The starting design is an 87-residue minibinder that lays two helices against a helical stretch of its target, a protein containing a putative MazG NTP pyrophosphohydrolase catalytic core domain, from a marine sediment metagenome. All structures and binding effects here are predictions, and experiments might show otherwise.

Target sequence: MPYIPQERRQELYPLISKVAGEIQAAVESGIGKRGGEVNFVICSLVDMLYDRNYTELSAAIGDVECAKHEIQRRLLDPYENEKITENGDVFA

Starting binder sequence: HHLSPAEKKDQDAQEQAVRNPMKVLLDQTQALWAEMKDLSRQVEENKGDEKRVAELRAQIAETLGKIQALTAILRILDEKLTAIQAQ

Predicted starting complex, target first:
């Protein structure tokens, strides 16, 4: 889960903002595509931080899945819930 | 290592003197990222209006520059904080 202590967020945020700014600059200039850039960053972090064995790679897959699930839960699902409110539910 | 109560109090004060401006700049940087997302949305909404898109892209460039400047300052402060914690 990405809800680490605030002190750690403060320490990591400048590095994350640097990377995000570089990706945004590349996209604005036409050098890069957001999807590929983001995919490269995620895969590179896994490659750098997890050892090449079953236990570690299984953990890495689980950790990435947790991040994907949290994005869906916190960002996508609220958007879709607004559509249910606006247009009506399809489930009884 | 074990810090005395006086040493711990001094280190806490040094850390807080760095963390306070870091929080202000972090909040400002987050607000600029939110502004960036809003400007990007406006570019999409105004496709076809060349003058408006050019104005929006100029604002995107300006906002990105501010983000990069604040991010550089935040990285310096983070390095300073790490040095204090390593004492």
């Amino acid at each position: 889960m990405p809800y680490i202590p605030q002190e750690r967020r403060q320490e990591l945020y400048p590095l994350i903002s640097k990377v995000a700014g570089e990706i945004q600059a590349a996209v604005e200039s036409g050098i890069g595509k957001r999807g590929g850039e983001v995919n490269f960053v995620i895969c590179s972090l896994v490659d750098m931080l997890y050892d090449r064995n079953y236990t570690e790679l299984s953990a890495a897959i689980g950790d990435v899945e947790c991040a994907k699930h949290e994005i869906q839960r916190r960002l996508l699902d609220p958007y879709e819930n607004e559509k249910i409110t606006e247009n009506g539910d399809v489930f009884a | 290592h074990h810090l005395s109560p006086a040493e711990k109090k001094d280190q806490d004060a040094q850390e807080q003197a760095v963390r306070n401006p870091m929080k202000v700049l972090l909040d400002q940087t987050q607000a600029l990222w939110a502004e960036m997302k809003d400007l990007s949305r406006q570019v999409e909404e105004n496709k076809g209006d060349e003058k408006r898109v050019a104005e929006l892209r100029a604002q995107i460039a300006e906002t990105l520059g501010k983000i990069q400047a604040l991010t550089a300052i935040l990285r310096i402060l983070d390095e300073k904080l790490t040095a204090i914690q390593a004492q």

On binder helix 1, Arg19 pairs with target Glu7, Met22 and Leu26 meet target Gln10, and Leu26, Thr29 and Gln30 gather around target Tyr13. Binder Trp33 lies over target Ala20 and Gly21. Helix 2 runs back along the site, from binder Arg57 at target Glu28, through binder Leu64, Thr71, Leu74 and Arg75, to binder Asp78 at target Glu11. Each mutant carries edits to the binder and is compared with the baseline, the best design up to that point.

With L64F+L74F, the modelled interface deteriorates sharply. On helix 2, Leu64 rests against target Gly21, Gln24 and Ala25, and Leu74 against target Pro14. The mutant cannot be placed reliably. The rings may be too bulky for these sites, though neither edit is tested alone.

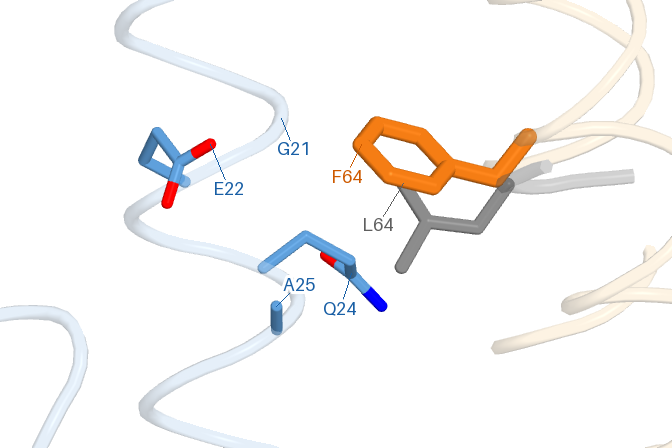
L64F beside target Gly21, Glu22, Gln24 and Ala25, with the old side chain gray, the new one orange and target residues blue. Throughout, dashed lines are the polar contacts of just the one model drawn; the description keeps to bonds found in a majority of the models.

I67H makes the modelled interface deteriorate. Ile67 of helix 2 only grazes target Ser17, and the mutant has no dependable pose, so contacts do not explain the loss.

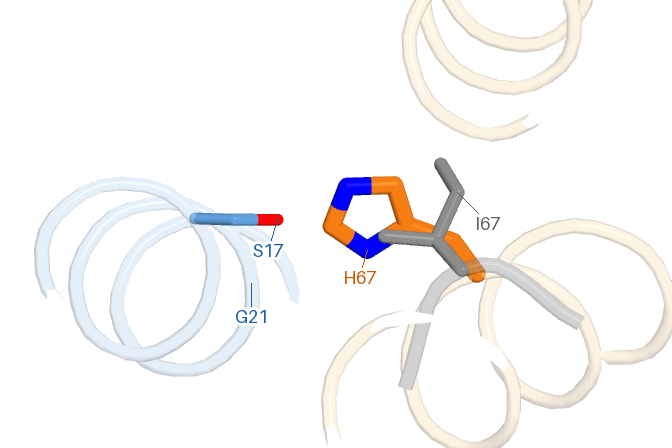
I67H with target Ser17 and Gly21.

For L74Y+R75V, the modelled interface deteriorates. Both original residues touch target Pro14, and Arg75 also sits near the like-charged target Lys18. Valine removes that charge, yet the binding arrangement becomes uncertain. Any relief may be outweighed by tyrosine's bulk or valine's short reach and weak helix preference.

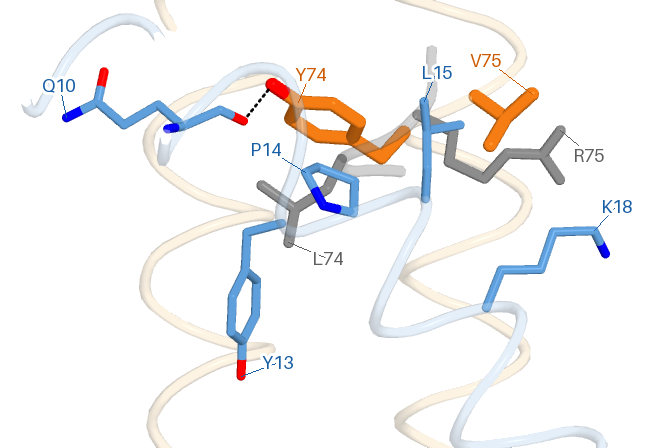
L74Y+R75V with target Gln10, Tyr13, Pro14, Leu15 and Lys18.

R19Y+R57M causes a large deterioration of the modelled interface. The arginines form salt bridges at opposite ends of the site, Arg19 with target Glu7 and Arg57 with target Glu28, and Arg19 also hydrogen-bonds to target Gln10. Neutral replacements cannot keep these charge pairs, which may be why no clear pose emerges.

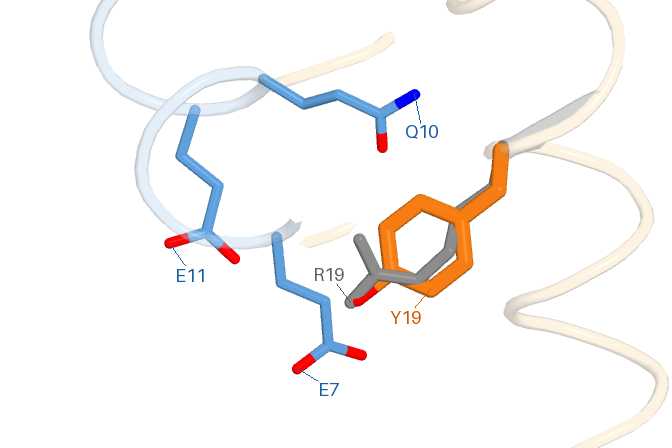
R19Y, overlaid on the baseline pose, with target Glu7, Gln10 and Glu11.

Under W33Q, the modelled interface deteriorates markedly. Trp33 hydrogen-bonds to target Ser17 and covers Ala20, Gly21 and Gln24, whereas the mutant's position is unresolved. Alanine and glycine leave a shallow patch on a helix that suits a broad ring. Glutamine can form hydrogen bonds but probably cannot cover it.

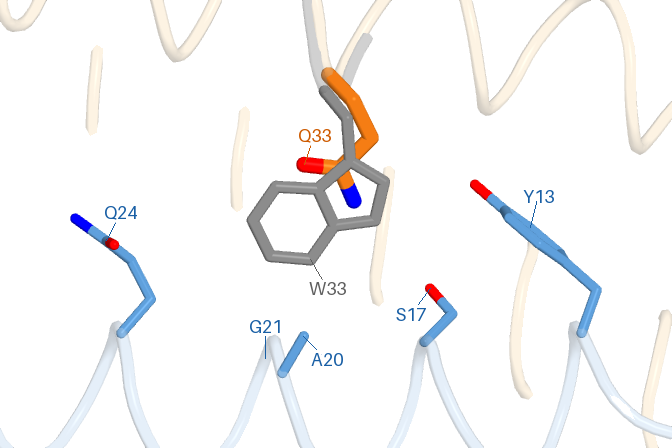
W33Q, overlaid on the baseline pose, with target Tyr13, Ser17, Ala20, Gly21 and Gln24.

In L26K+I67F, the modelled interface deteriorates severely. Leu26 lies against target Gln10 and Tyr13, while Ile67 scarcely reaches target Ser17. No trustworthy pose results. Lysine may bring a charge into a packed site, or phenylalanine may crowd its neighbours, but the effects cannot be separated.

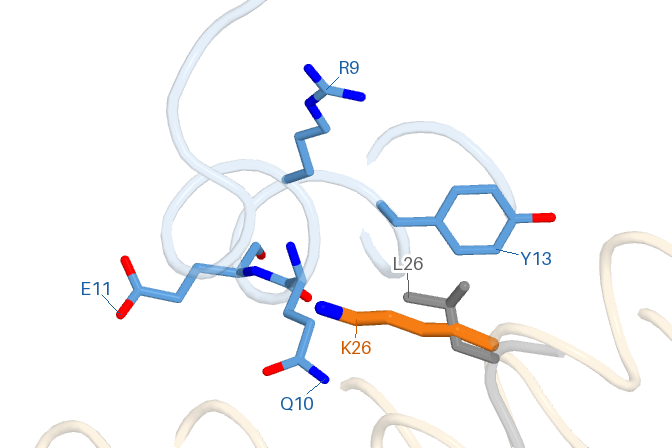
L26K, overlaid on the baseline pose, with target Arg9, Gln10, Glu11 and Tyr13.

R57Y leads the modelled interface to deteriorate. Tyrosine cannot replace the salt bridge from helix 2 to target Glu28, and the mutant's placement is doubtful. With binder Arg19 intact this time, the result suggests that Arg57 matters in its own right.

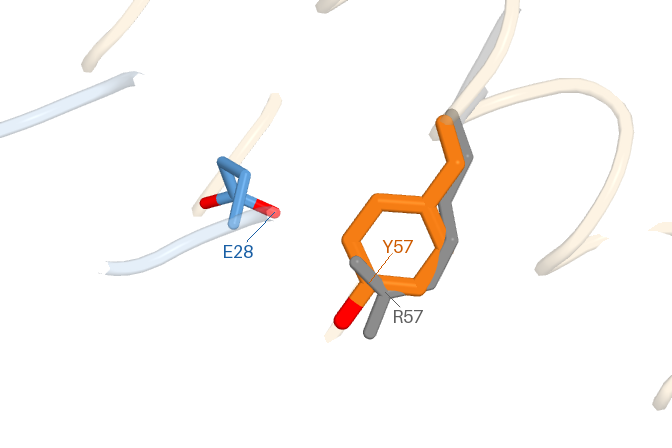
R57Y with target Glu28.

With T71E, the modelled interface deteriorates. Thr71, on helix 2 near the centre of the site, hydrogen-bonds to target Ser17 and fits against Ser17 and Lys18. Glutamate could in principle pair with that lysine, but no convincing pose appears, perhaps because a long, charged side chain fits this space poorly.

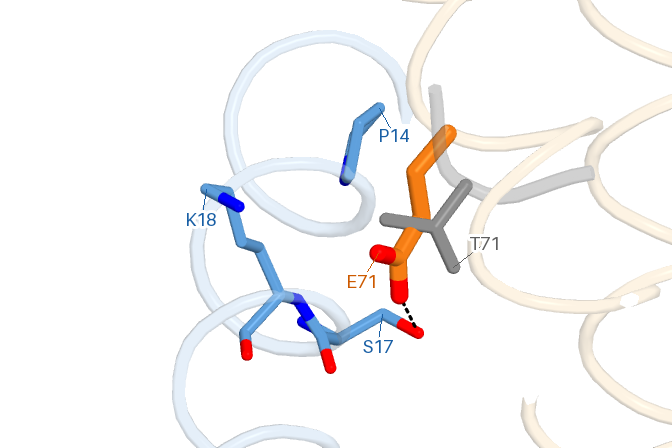
T71E with target Pro14, Ser17 and Lys18.

L81M leaves the modelled interface essentially unchanged and is not kept. Leu81, late in helix 2, only brushes target Glu11, and methionine makes no persistent contact, as might be expected at the rim.

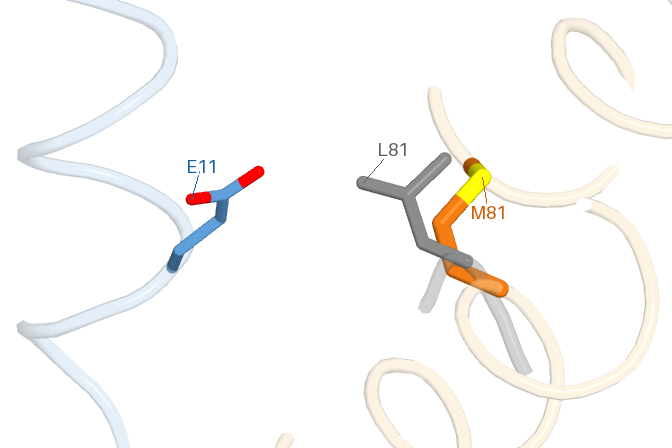
L81M with target Glu11.

For W33V, the modelled interface deteriorates greatly. Valine is hydrophobic but has neither tryptophan's hydrogen-bond donor for target Ser17 nor its span across Ala20, Gly21 and Gln24. Like W33Q, this mutant has no well-defined pose, which suggests that the large ring itself matters.

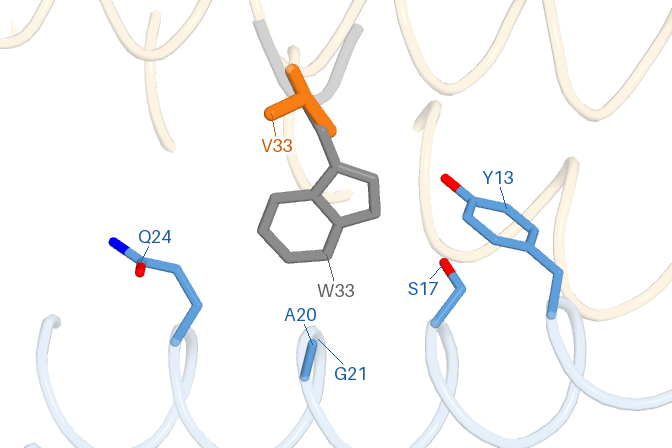
W33V, overlaid on the baseline pose, with target Tyr13, Ser17, Ala20, Gly21 and Gln24.

M36H brings a deterioration of the modelled interface. Met36, a turn beyond Trp33 on helix 1, has only marginal contact with target Gln24. The histidine mutant cannot be positioned with confidence, and the contacts leave the cause open.

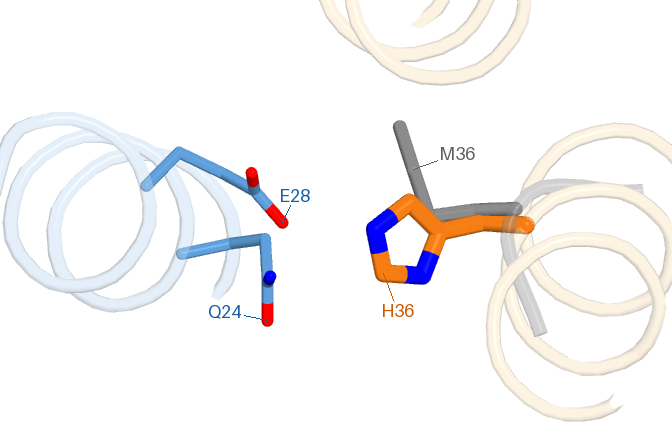
M36H with target Gln24 and Glu28.

Under L64S+L74W, the modelled interface deteriorates steeply. Serine offers less nonpolar surface than leucine to target Gly21, Gln24 and Ala25, while tryptophan may crowd target Pro14, although the pose is too uncertain to confirm either effect. Both mutants altered at binder position 64 fare very poorly, but both also carry an aromatic residue at 74.

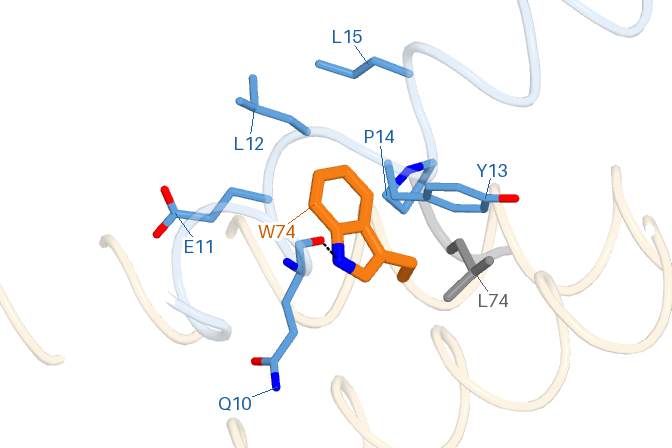
L74W with the target stretch from Gln10 to Leu15.

With D78L, the modelled interface improves, and the edit enters the baseline. Asp78 of helix 2 lies against target Glu11. Leucine keeps that contact and also reaches target Leu15. The gain plausibly comes from added hydrophobic packing and from removing an acid beside another acid.

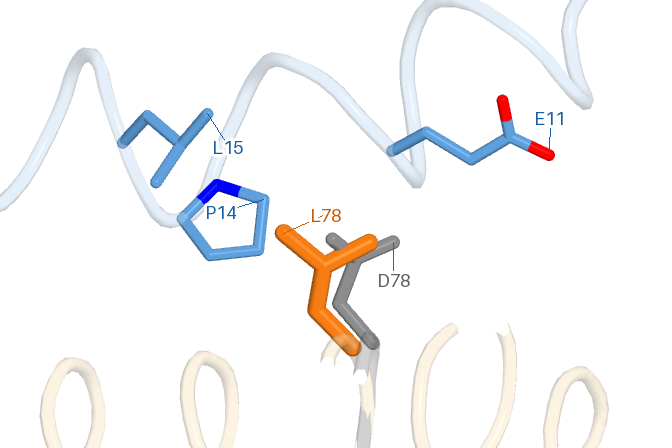
D78L with target Glu11, Pro14 and Leu15.

K23Q improves the modelled interface and is carried forward with D78L. Lys23 of helix 1 hardly meets target Gln10, whereas glutamine hydrogen-bonds to target Gln6 and Gln10. An amide can both donate and accept hydrogen bonds, which probably suits this polar end of the site.

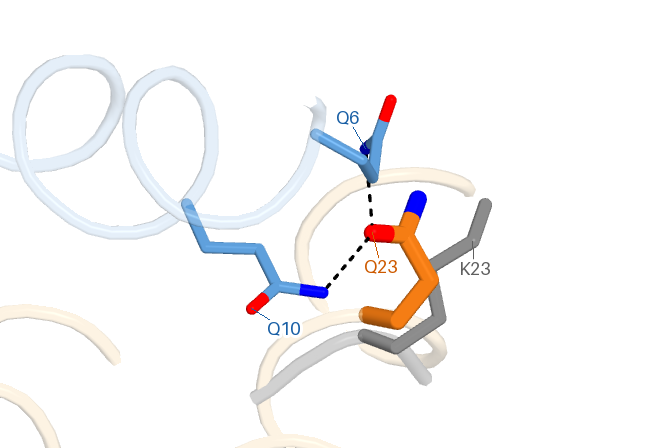
K23Q with target Gln6 and Gln10.

For Q68Y, the modelled interface deteriorates sharply. Gln68 of helix 2 only skims target Gly21 and Ala25. Tyrosine presses against Gly21 and hydrogen-bonds to its backbone, while binder Arg75 loses both its packing and its like-charge proximity to target Lys18. The ring may disturb how helix 2 sits, so new local contacts need not help the whole.

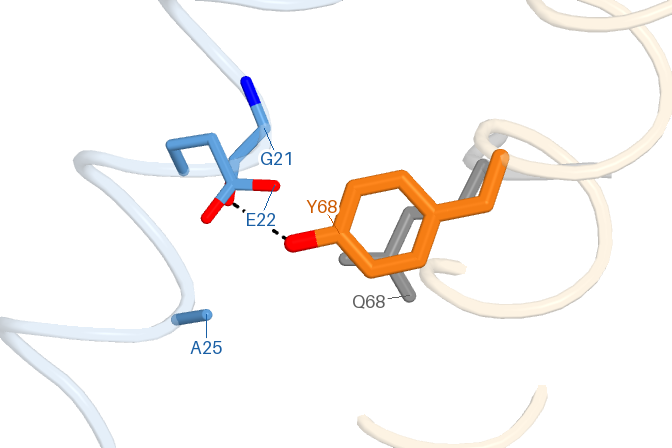
Q68Y with target Gly21, Glu22 and Ala25.

In L26T+R75L, the modelled interface improves, and both edits join the baseline. Leu75 keeps the arginine's contacts with target Pro14 and Lys18, adds Leu15, and removes a positive charge next to Lys18. Thr26 holds on to target Tyr13 but gives up Gln10. Elsewhere, binder Gln85 gains a hydrogen bond to target Glu11, and binder Gln23 loses its bond to target Gln6. Better packing and reduced repulsion at position 75 offer a plausible explanation, but neither edit is isolated.

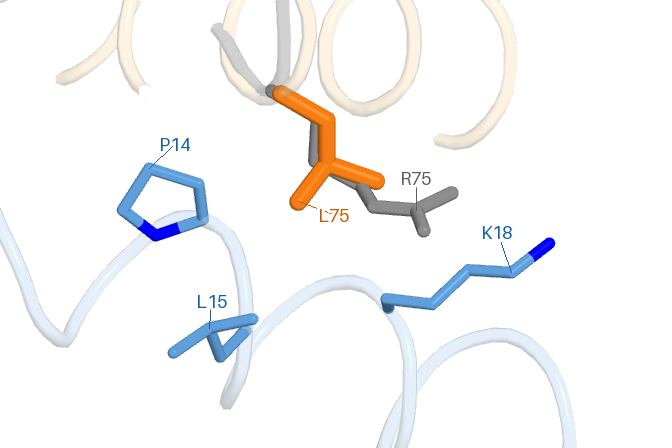
R75L with target Pro14, Leu15 and Lys18.

R19T+W33E makes the modelled interface deteriorate severely. In this baseline, Arg19 hydrogen-bonds to target Gln10 and the Glu7 backbone, and its salt bridge is with Glu11. Trp33 still spans target Ser17 to Gln24. The mutant has no reliable pose. Threonine is probably too short for the arginine's network, and glutamate would put a charge over the patch at target Ala20 and Gly21.

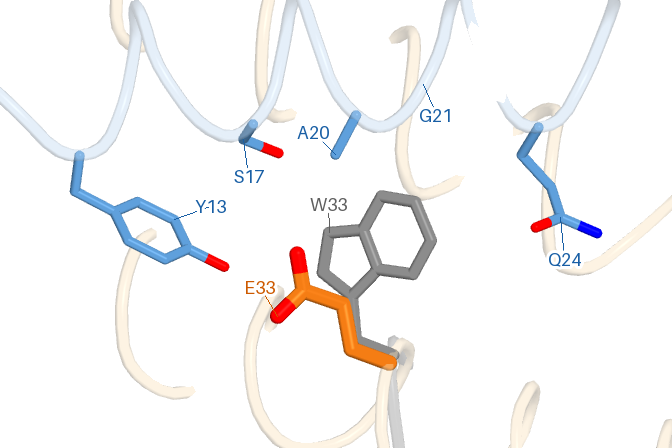
W33E, overlaid on the baseline pose, with target Tyr13, Ser17, Ala20, Gly21 and Gln24.

With Q30I, the modelled interface holds about level, and the baseline stands. Glutamine and isoleucine both rest on target Tyr13, so this helix 1 position appears to accept either. The hydrogen bond from binder Gln85 to target Glu11 disappears without evident cost.

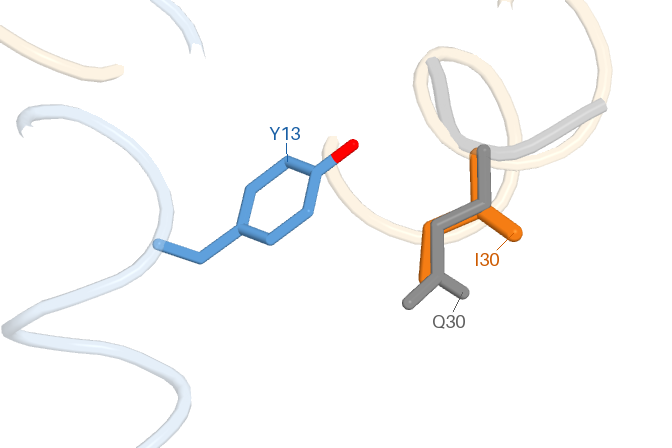
Q30I with target Tyr13.

Q85M makes no appreciable difference to the modelled interface and is not kept. Gln85, at the end of helix 2, hydrogen-bonds to target Glu11, which methionine merely grazes. As with Q30I, this peripheral bond seems to contribute little.

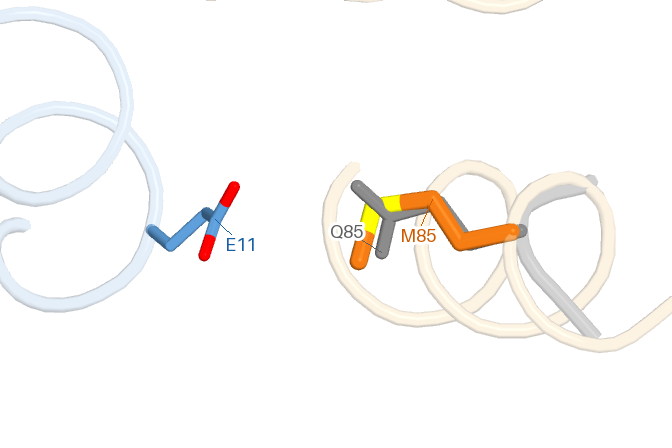
Q85M with target Glu11.

The best design overall is K23Q+L26T+R75L+D78L, whose modelled interface is greatly improved over the start and is predicted with confidence.

Final binder sequence: HHLSPAEKKDQDAQEQAVRNPMQVLTDQTQALWAEMKDLSRQVEENKGDEKRVAELRAQIAETLGKIQALTAILLILLEKLTAIQAQ

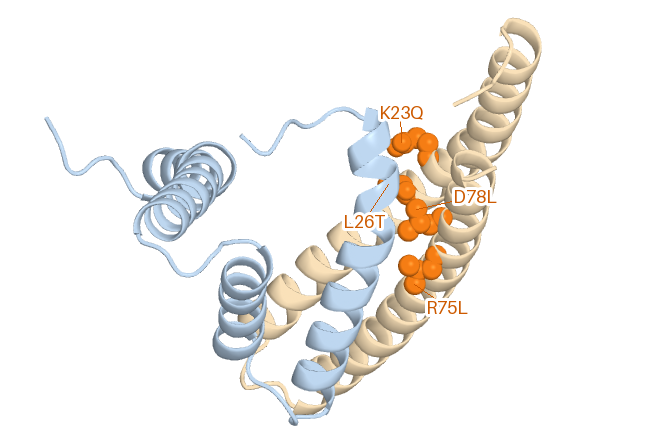
The whole final complex, with the target pale blue, the binder pale orange and side chains that differ from the start as orange spheres.

Against this target, the predictions favor a binder with tryptophan at position 33, covering target Ala20, Gly21 and Gln24 and hydrogen-bonding to Ser17, and a small polar threonine at 71 sharing that serine. At the ends of the site they favor arginines, at 19 facing target Glu7 and Glu11 and at 57 facing Glu28, along with glutamine at 23 for target Gln10. Along helix 2 they favor leucines: 64 against target Gln24 and Ala25, and 74, 75 and 78 around target Pro14 and Leu15. The evidence for binder positions 19, 64, 74 and 75 comes only from paired edits. Binder positions 26, 29 and 30 supply packing around target Tyr13, and 30, 81 and 85 tolerate the hydrophobic replacements tried.

The predictions disfavor shrinking binder Trp33, giving up the salt bridges, or placing glutamate at 71, tyrosine at 68 or histidine at 36 or 67. Less directly, they argue against aromatic bulk at 64 and 74 and against like charges beside target Glu11 and Lys18.